The target is a DUF4440 domain-containing protein from Actinomycetes, possibly a single domain of it. The site in question draws on its helices, strands and connecting loops, and offers both hydrophobic and charged side chains.

Target sequence: MTTPSTSRDAHRPAGSAEDRAAVWSALLDIYAGFTAGDRERIDRRIHPEATIWDSAAPELLFGRADLDRIRAERPVGPDAPVVTGIHASDEVIDIWDDTALARYSLRVDFAPAADGTVQPSEHIRNTAVARRFPEGWLVVHNHEDVLA

The binder is a 125-residue nanobody, starting from this sequence: EVQLVESGGGVVQPGGSLRLSCAASGFTFSSYGMGWVRQAPGKGPEWVSSISPSGSETLYADSVKGRFTISRDNSKNTLYLQMNSLRPEDTALYYCARDSGRVSVYGMGLYFDHSSQGTLVTVSS

Backbone model:
């Protein structure tokens, strides 16, 4: 059975299919970079002055400087809870010239706690803005809104 | 409002000791992991130590292992860092921070979501 996920006929010019795929690929690289522990892979897709409402952070993060700060404060990899998967889906991407607005769902899966307790997945609604640069599409803003 | 107020910094000779304190308010202290971070003059921040919400698990940077001891008193909402055998390279602004308990994808790990202003520790003869 196939159940398409579509915007409900409310549509603005969305750009070419190739551009939408390129934007989506850039966003997916961030999550693949996290899974691989690959800081450079993540950072290649983020503009140095990008702003981020990270789901774990109460404050707006400003650029590479804030990312470098928080990474240096915890230089070891993820401690707990242990992430076993990150899955992005249901993307809706509109493009106006060199600016993209992407909305998508993110599911973060966890290993059981040390005592065997099941750790429920996190479900996040993402709104990302990307812009086209000579090196490709870069995220200039992402907002991660964790669902209760 | 979450508040973290540190104290105990000062000037000390090499080989000396200091104890830092961090008073917490505005949240349920015992529900959060905590840590200490330092920033030496002209350098970026460096993680020093972390402690679990109950105090049962501690972690230390290699540079301080064996010399520093993190602890907490949940009945007093206070975090501590006992610093022994101090060296000139330990000179830095030290601040305490609250561990969010959440993973930051962009930060590639756990995230300190609040921090104090910092207290200066100077180790010199």
């Amino acid at each position: 059975m196939t159940t398409p996920s579509t915007s409900r006929d409310a549509h603005r010019p969305a750009g070419s299919a190739e551009d939408r795929a390129a934007v989506w690929s850039a966003l997916l690289d961030i999550y693949a970079g996290f899974t691989a522990g690959d800081r450079e892979r993540i950072d290649r897709r983020i503009h140095p002055e990008a702003t981020i409402w990270d789901s774990a952070a109460p404050e707006l993060l400003f650029g590479r400087a804030d990312l470098d700060r928080i990474r240096a404060e915890r230089p070891v990899g993820p401690d707990a809870p242990v992430v076993t998967g990150i899955h992005a889906s249901d993307e809706v991407i509109d493009i106006w010239d060199d600016t993209a607005l992407a909305r998508y769902s993110l599911r973060v899966d966890f290993a059981p706690a040390a005592d065997g307790t099941v750790q429920p997945s996190e479900h996040i609604r993402n709104t990302a803005v990307a812009r086209r640069f000579p090196e490709g599409w870069l995220v200039v803003h992402n907002h991660e809104d964790v669902l209760a | 409002e979450v508040q973290l107020v540190e104290s105990g910094g000062g000037v000390v000779q090499p080989g000396g000791s200091l104890r830092l304190s961090c008073a917490a308010s505005g949240f349920t202290f015992s529900s959060y992991g905590m840590g200490w971070v330092r920033q030496a003059p002209g350098k970026g921040p460096e993680w020093v130590s972390s402690i679990s919400p109950s105090g049962s698990e501690t972690l230390y940077a290699d540079s301080v292992k064996g010399r520093f001891t993190i602890s907490r008193d949940n009945s007093k909402n206070t975090l501590y860092l006992q610093m022994n055998s101090l060296r000139p390279e330990d000179t830095a602004l030290y601040y305490c921070a609250r561990d969010s308990g959440r993973v930051s994808v962009y930060g590639m790990g756990l995230y300190f979501d609040h921090s104090s202003q910092g207290t200066l520790v100077t180790v010199s003869s």

All structures and binding effects here come from computation rather than experiment. Numbering runs sequentially along each chain, not by an antibody scheme. Each design is made from, and compared with, the best so far, called the incumbent.

## Design 1

What is the predicted consequence of R102V+G109Y, in the binder's third complementarity-determining region (CDR3), for target engagement? The starting design cannot be placed reliably on the target, so its contacts are unknown.

Probably weaker engagement, and the start remains the incumbent. The pair removes a charge and adds bulk, but the variant's placement is too uncertain to explain the result.

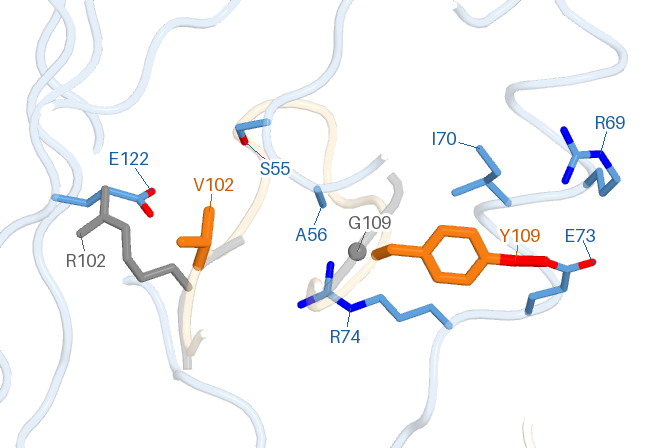
R102V+G109Y near target S55, R74 and E122, with the old binder laid onto the new pose, old side chains gray, new ones orange and target residues blue. Only one of the repeated predictions is pictured each time, with dashes for its possible hydrogen bonds; the description keeps to bonds found in a majority of the models.

## Design 2

Might S104K+M108E, which puts opposite charges into CDR3, be expected to bind more poorly?

Yes, poorer binding is expected, and the pair is dropped. Charges are costly to bury, though without a dependable pose that is only a guess.

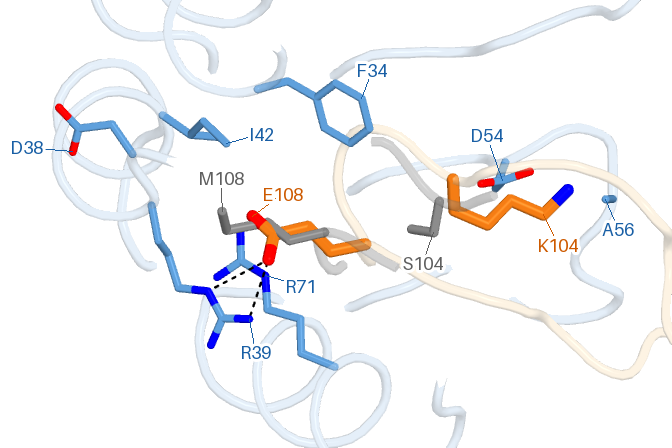
S104K+M108E with target F34, R39, D54 and R71.

## Design 3

What happens to binding with Y106L+M108W, which removes an aromatic side chain from CDR3 and adds another nearby?

It is predicted to be roughly unchanged, so the incumbent stays. How this variant sits on the target is unresolved.

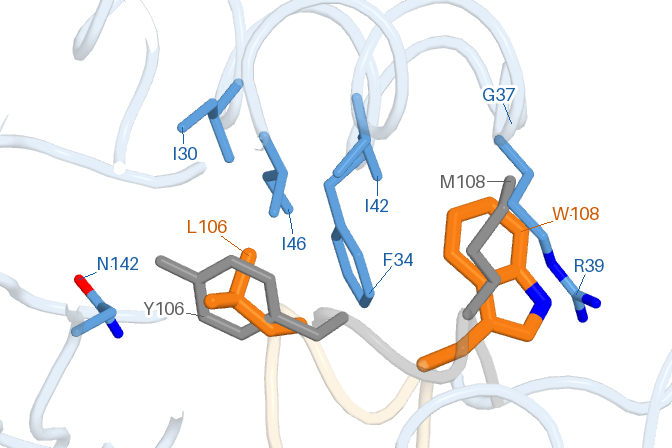
Y106L+M108W with target I30, R39, I42 and N142.

## Design 4

How does V103F+F112L, enlarging one hydrophobic CDR3 residue and shrinking another, alter the interaction?

The modelled interaction is diminished, and neither substitution is kept. There are no trustworthy contacts to say why.

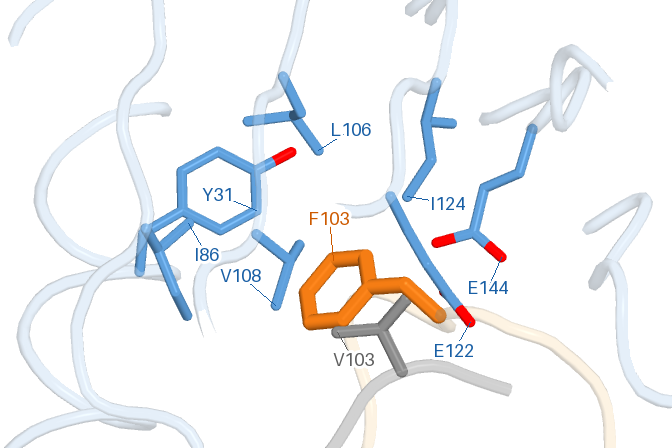
V103F near target Y31, I86 and V108, with the old binder laid onto the new pose.

## Design 5

Is Y106L+L110M, which trades a binder tyrosine for leucine and a leucine for flexible methionine, predicted to strengthen or weaken binding?

Neither; predicted binding stays about the same. The pose is still uncertain, and the start holds its place.

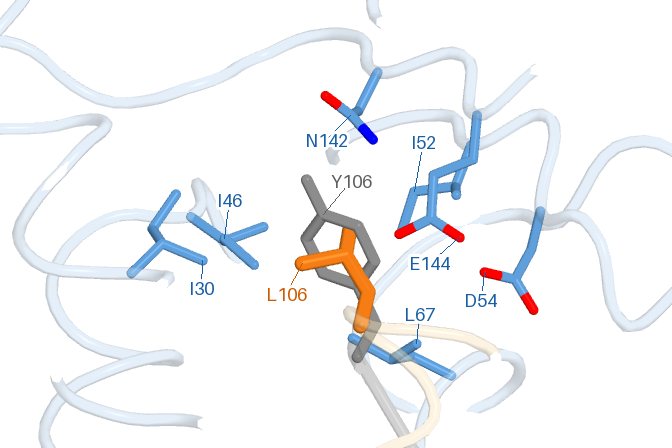
Y106L with target I30, I46, I52 and N142.

## Design 6

What does V103P+Y106L, pairing the same leucine with a proline in CDR3, mean for target engagement?

Probably weaker engagement, so the incumbent stands. Since Y106L also appears in two neutral designs, suspicion falls on proline's restricted backbone, but no reliable structure confirms this.

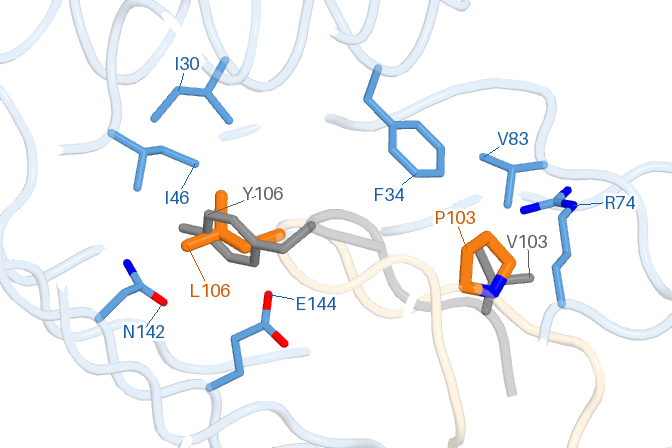
V103P+Y106L with target I30, F34, V83 and N142.

## Design 7

Might P53R+G107L be expected to bind more poorly? It replaces a CDR2 proline and a CDR3 glycine, neither with known contacts.

No; it should bind better, and it becomes the incumbent. A credible pose now emerges. Binder R53 rests against target D79, forming a salt bridge and a backbone hydrogen bond, while binder L107 meets target L67 and I70. The charge pairing plausibly anchors the nanobody, although this design cannot separate the two substitutions.

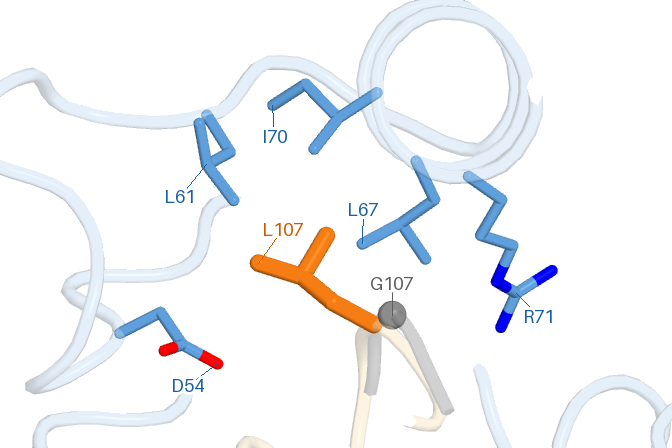
G107L with target D54, L67, I70 and R71.

## Design 8

What happens to binding with S100Y+Y111Q? Binder S100 only grazes target A56, whereas Y111 lies against target A56, A57, P58 and I70 and hydrogen-bonds to E59.

Predicted binding gets weaker, and the pair is set aside. The pose becomes uncertain again. Glutamine may be a poor stand-in for a ring that supplies both packing and a hydroxyl, or tyrosine may not fit at binder position 100.

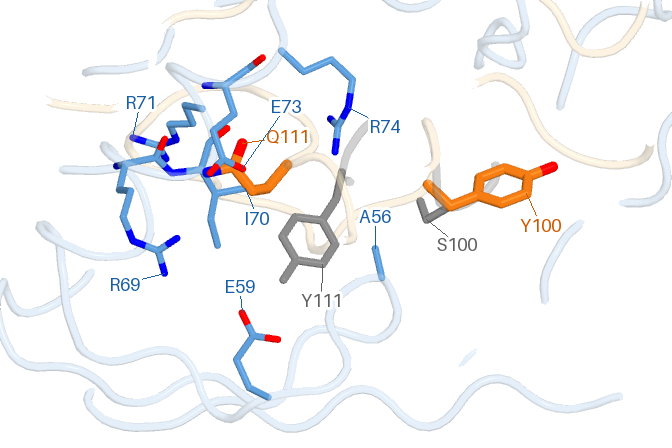
S100Y+Y111Q near target A56, E59 and I70, with the variant laid onto the earlier design's pose.

## Design 9

How does S50D+L110G alter the interaction? Binder S50 brushes target V76 and P78, while L110 contacts target G77 and A80 and makes a backbone hydrogen bond to R74.

The computed interaction is enhanced, and both substitutions carry forward. Binder D50 lightly touches target P75, V76 and G77, and G110 skims target R74 and P75. Such faint contacts do not explain the gain; perhaps glycine lets CDR3 settle more comfortably beside this target loop.

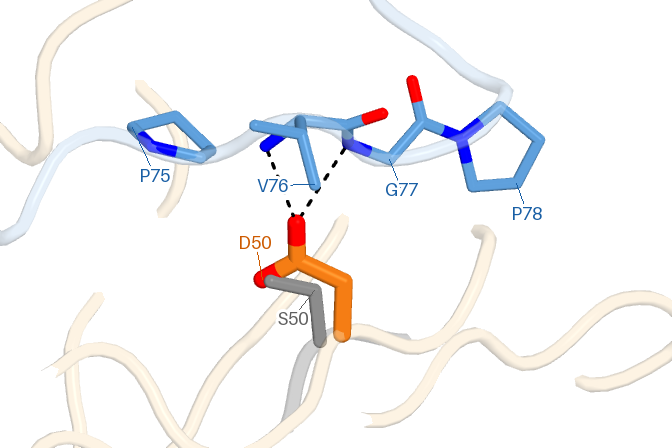
S50D with target P75, V76, G77 and P78.

## Design 10

Is L59H+V105F predicted to strengthen or weaken binding? Binder L59 sits against target G77 and P78, and V105 against target Y31 and F34.

It is predicted to strengthen it, making this the incumbent. Binder H59 retains target P78, while F105 keeps valine's partners and also reaches target I86, L106 and V108. Elsewhere, binder Y106 gains a hydrogen bond to target N142 and binder G110 a backbone one to target R74, though binder V37 loses target E73. Either the added burial or these adjustments could account for the gain.

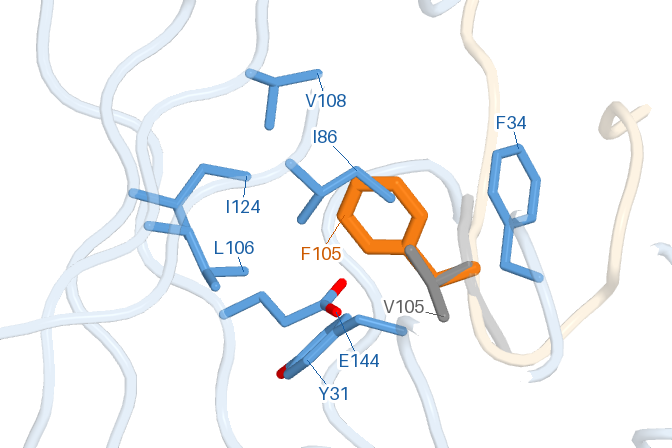
V105F with target Y31, F34, I86, L106 and V108.

## Design 11

What is the likely consequence of D99Y+G101W for engagement? Binder D99 leans on target R74 and forms a salt bridge with it, while G101 just reaches target P81.

Probably much weaker engagement, so the incumbent stays. Binder Y99 contacts target G77 and P78, and W101 covers target D79, A80 and P81. However, the salt bridge from position 99 disappears, as do backbone hydrogen bonds from binder G33 to target D79 and binder W47 to target A72. The aromatic packing seems not to repay those polar losses.

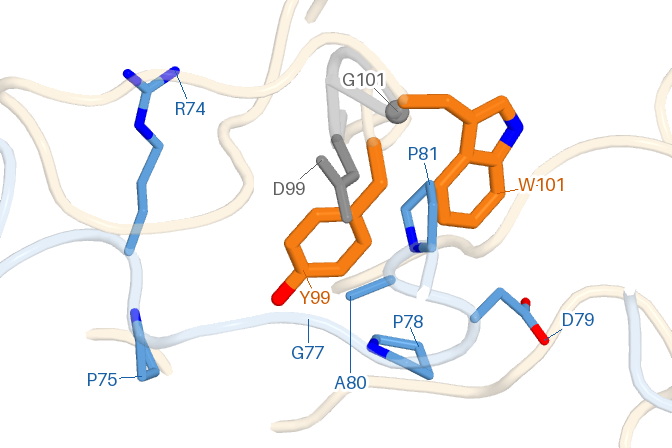
D99Y+G101W with target R74, P78, D79 and P81.

## Design 12

Might F105V+L107G, which restores two starting residues, be expected to bind more poorly? Binder F105 nestles among target Y31, F34, I86, L106 and V108, and L107 touches target L67 and I70.

No; it should bind better, and it takes over as incumbent. Binder V105 keeps target Y31 and F34, while G107 grazes target D54, I70, R71 and R74. Binder D50 exchanges a salt bridge with target R74 for a hydrogen bond to the backbone of target V76, and binder V37 regains target E73.

Smaller residues may let the whole nanobody seat better. The gains in designs 7 and 10 might therefore owe more to P53R and L59H, though neither is tested alone.

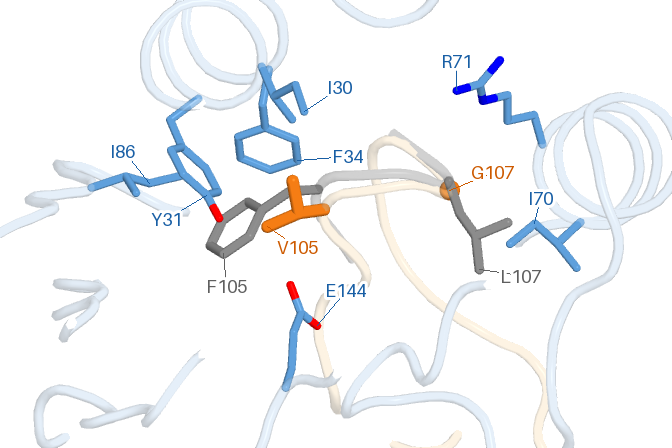
F105V+L107G with target Y31, F34, I70 and R71.

## Design 13

What happens to binding with S104N+G110S? Binder S104 hydrogen-bonds to target D54, and G110 lightly meets target R74 and P75.

Modelled binding gets far weaker, and the pair is rejected. The variant has no dependable pose. Both size increases are modest, suggesting tight limits on space or backbone shape at one or both positions.

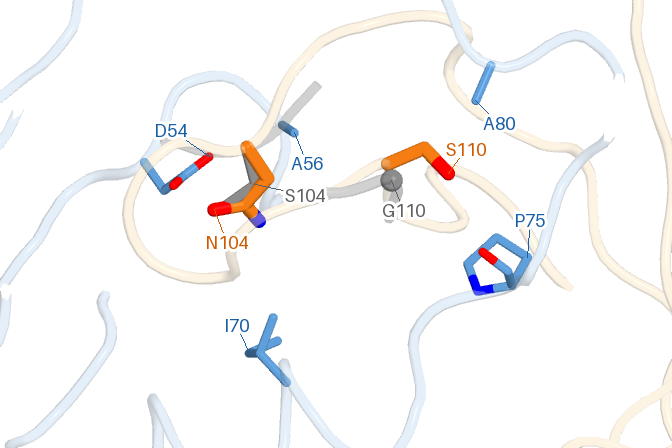
S104N+G110S with target D54, A56, P75 and A80.

## Design 14

How does G33L+G109L alter the interaction? Binder G33, in CDR1, brushes target D79, and G109 makes glancing contact with target F34 and R74.

The predicted interaction is greatly diminished, leaving the incumbent in place. The binder can no longer be positioned with confidence. Leucine may crowd the target or disfavor a bend that glycine allows.

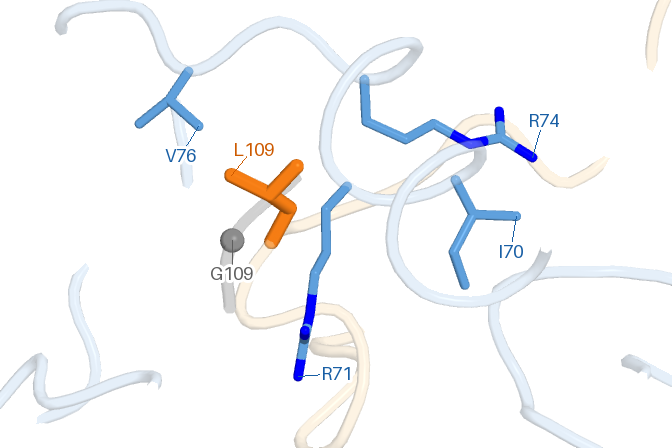
G109L with target I70, R71, R74 and V76.

## Design 15

Is R53H+G109W predicted to strengthen or weaken binding? Binder R53 holds target D79 by packing, a salt bridge and a backbone hydrogen bond, while G109 skims target F34 and R74.

It is predicted to weaken it sharply, and is not kept. Binder H53 still hydrogen-bonds to target D79 but lacks the salt bridge. Binder W109 presses on target P75 and V76, while binder W47 and D50 lose their hold on V76. Lost charge pairing and displacement by tryptophan are both plausible causes.

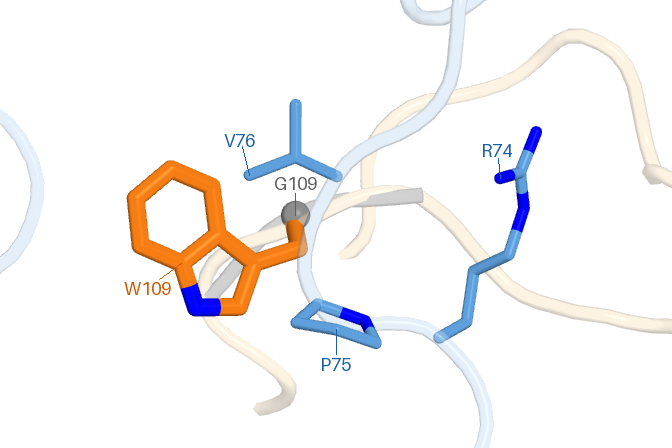
G109W with target R74, P75 and V76.

## Design 16

What should V103L+G107S do to target engagement? Binder V103 fits against target F34, P81 and V83, and G107 lies just within reach of target D54, I70, R71 and R74.

Engagement is probably far weaker, and the incumbent remains. Binder L103 loses target V83, while S107 gains hydrogen bonds to target D54. The pose shifts, taking binder V37 and P45 off target E73. The local gains apparently come at the expense of the wider fit.

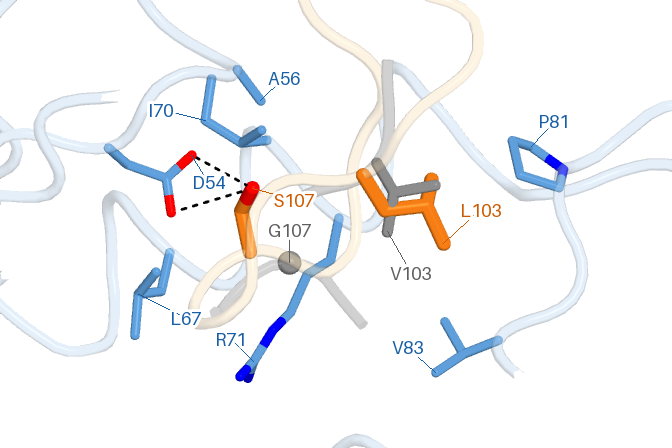
V103L+G107S with target D54, I70, P81 and V83.

## Design 17

Might D99G+F112N be expected to bind more poorly? Binder D99 now rests on target P75, and F112 spans target E73, R74 and P75.

Yes, much poorer binding is expected, and neither substitution is adopted. No reliable pose remains. Removing the ring probably sacrifices packing, and the extra glycine may loosen CDR3.

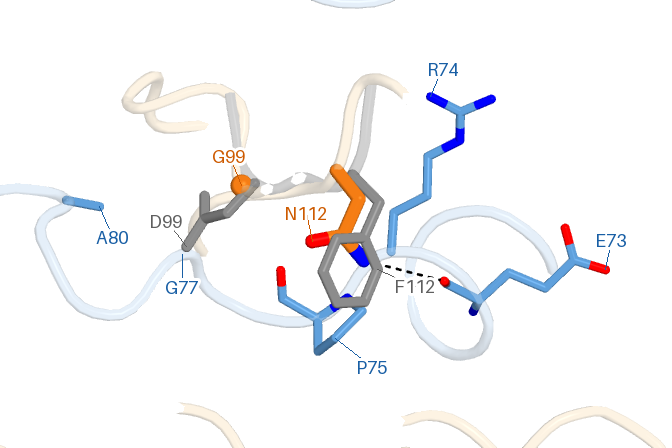
D99G+F112N with target E73, R74 and P75.

## The overall best

Design 12 is the best, with far better predicted binding than the start and a confidently modelled interface. It carries S50D+P53R+L59H+L110G.

Its sequence is: EVQLVESGGGVVQPGGSLRLSCAASGFTFSSYGMGWVRQAPGKGPEWVSDISRSGSETHYADSVKGRFTISRDNSKNTLYLQMNSLRPEDTALYYCARDSGRVSVYGMGGYFDHSSQGTLVTVSS

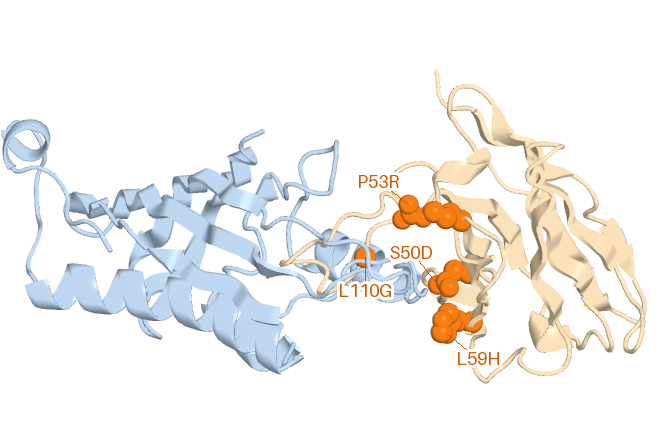
The whole final complex, with the target pale blue, the binder pale orange and side chains that differ from the start as orange spheres.

## What does this target want from a binder?

The predictions favor a close grip on the target loop from R74 to D79. Binder R53 supplies a positive charge for target D79, binder D50 hydrogen-bonds to the backbone of target V76 and G77, and binder H59 lies against target G77 and P78. Alongside, binder framework residues V37, P45, W47 and Y95 gather around target E73.

In CDR3, they favor compact valines at 103 and 105 beside target F34, a small hydrogen-bonding serine at 104 for target D54, and aromatic rings at 111 and 112. Binder R102 pairs with target E122, and binder D99 sits against target P75. Binder Y106 and M108 add broad packing, although their replacements are tried only before a reliable pose appears.

The predictions argue against enlarging the binder's glycines at 33, 101, 107, 109 and 110, removing the charge at 53, or adding local contacts that unseat the rest of the interface. Because every design changes two residues together, each of these single-position preferences remains an inference.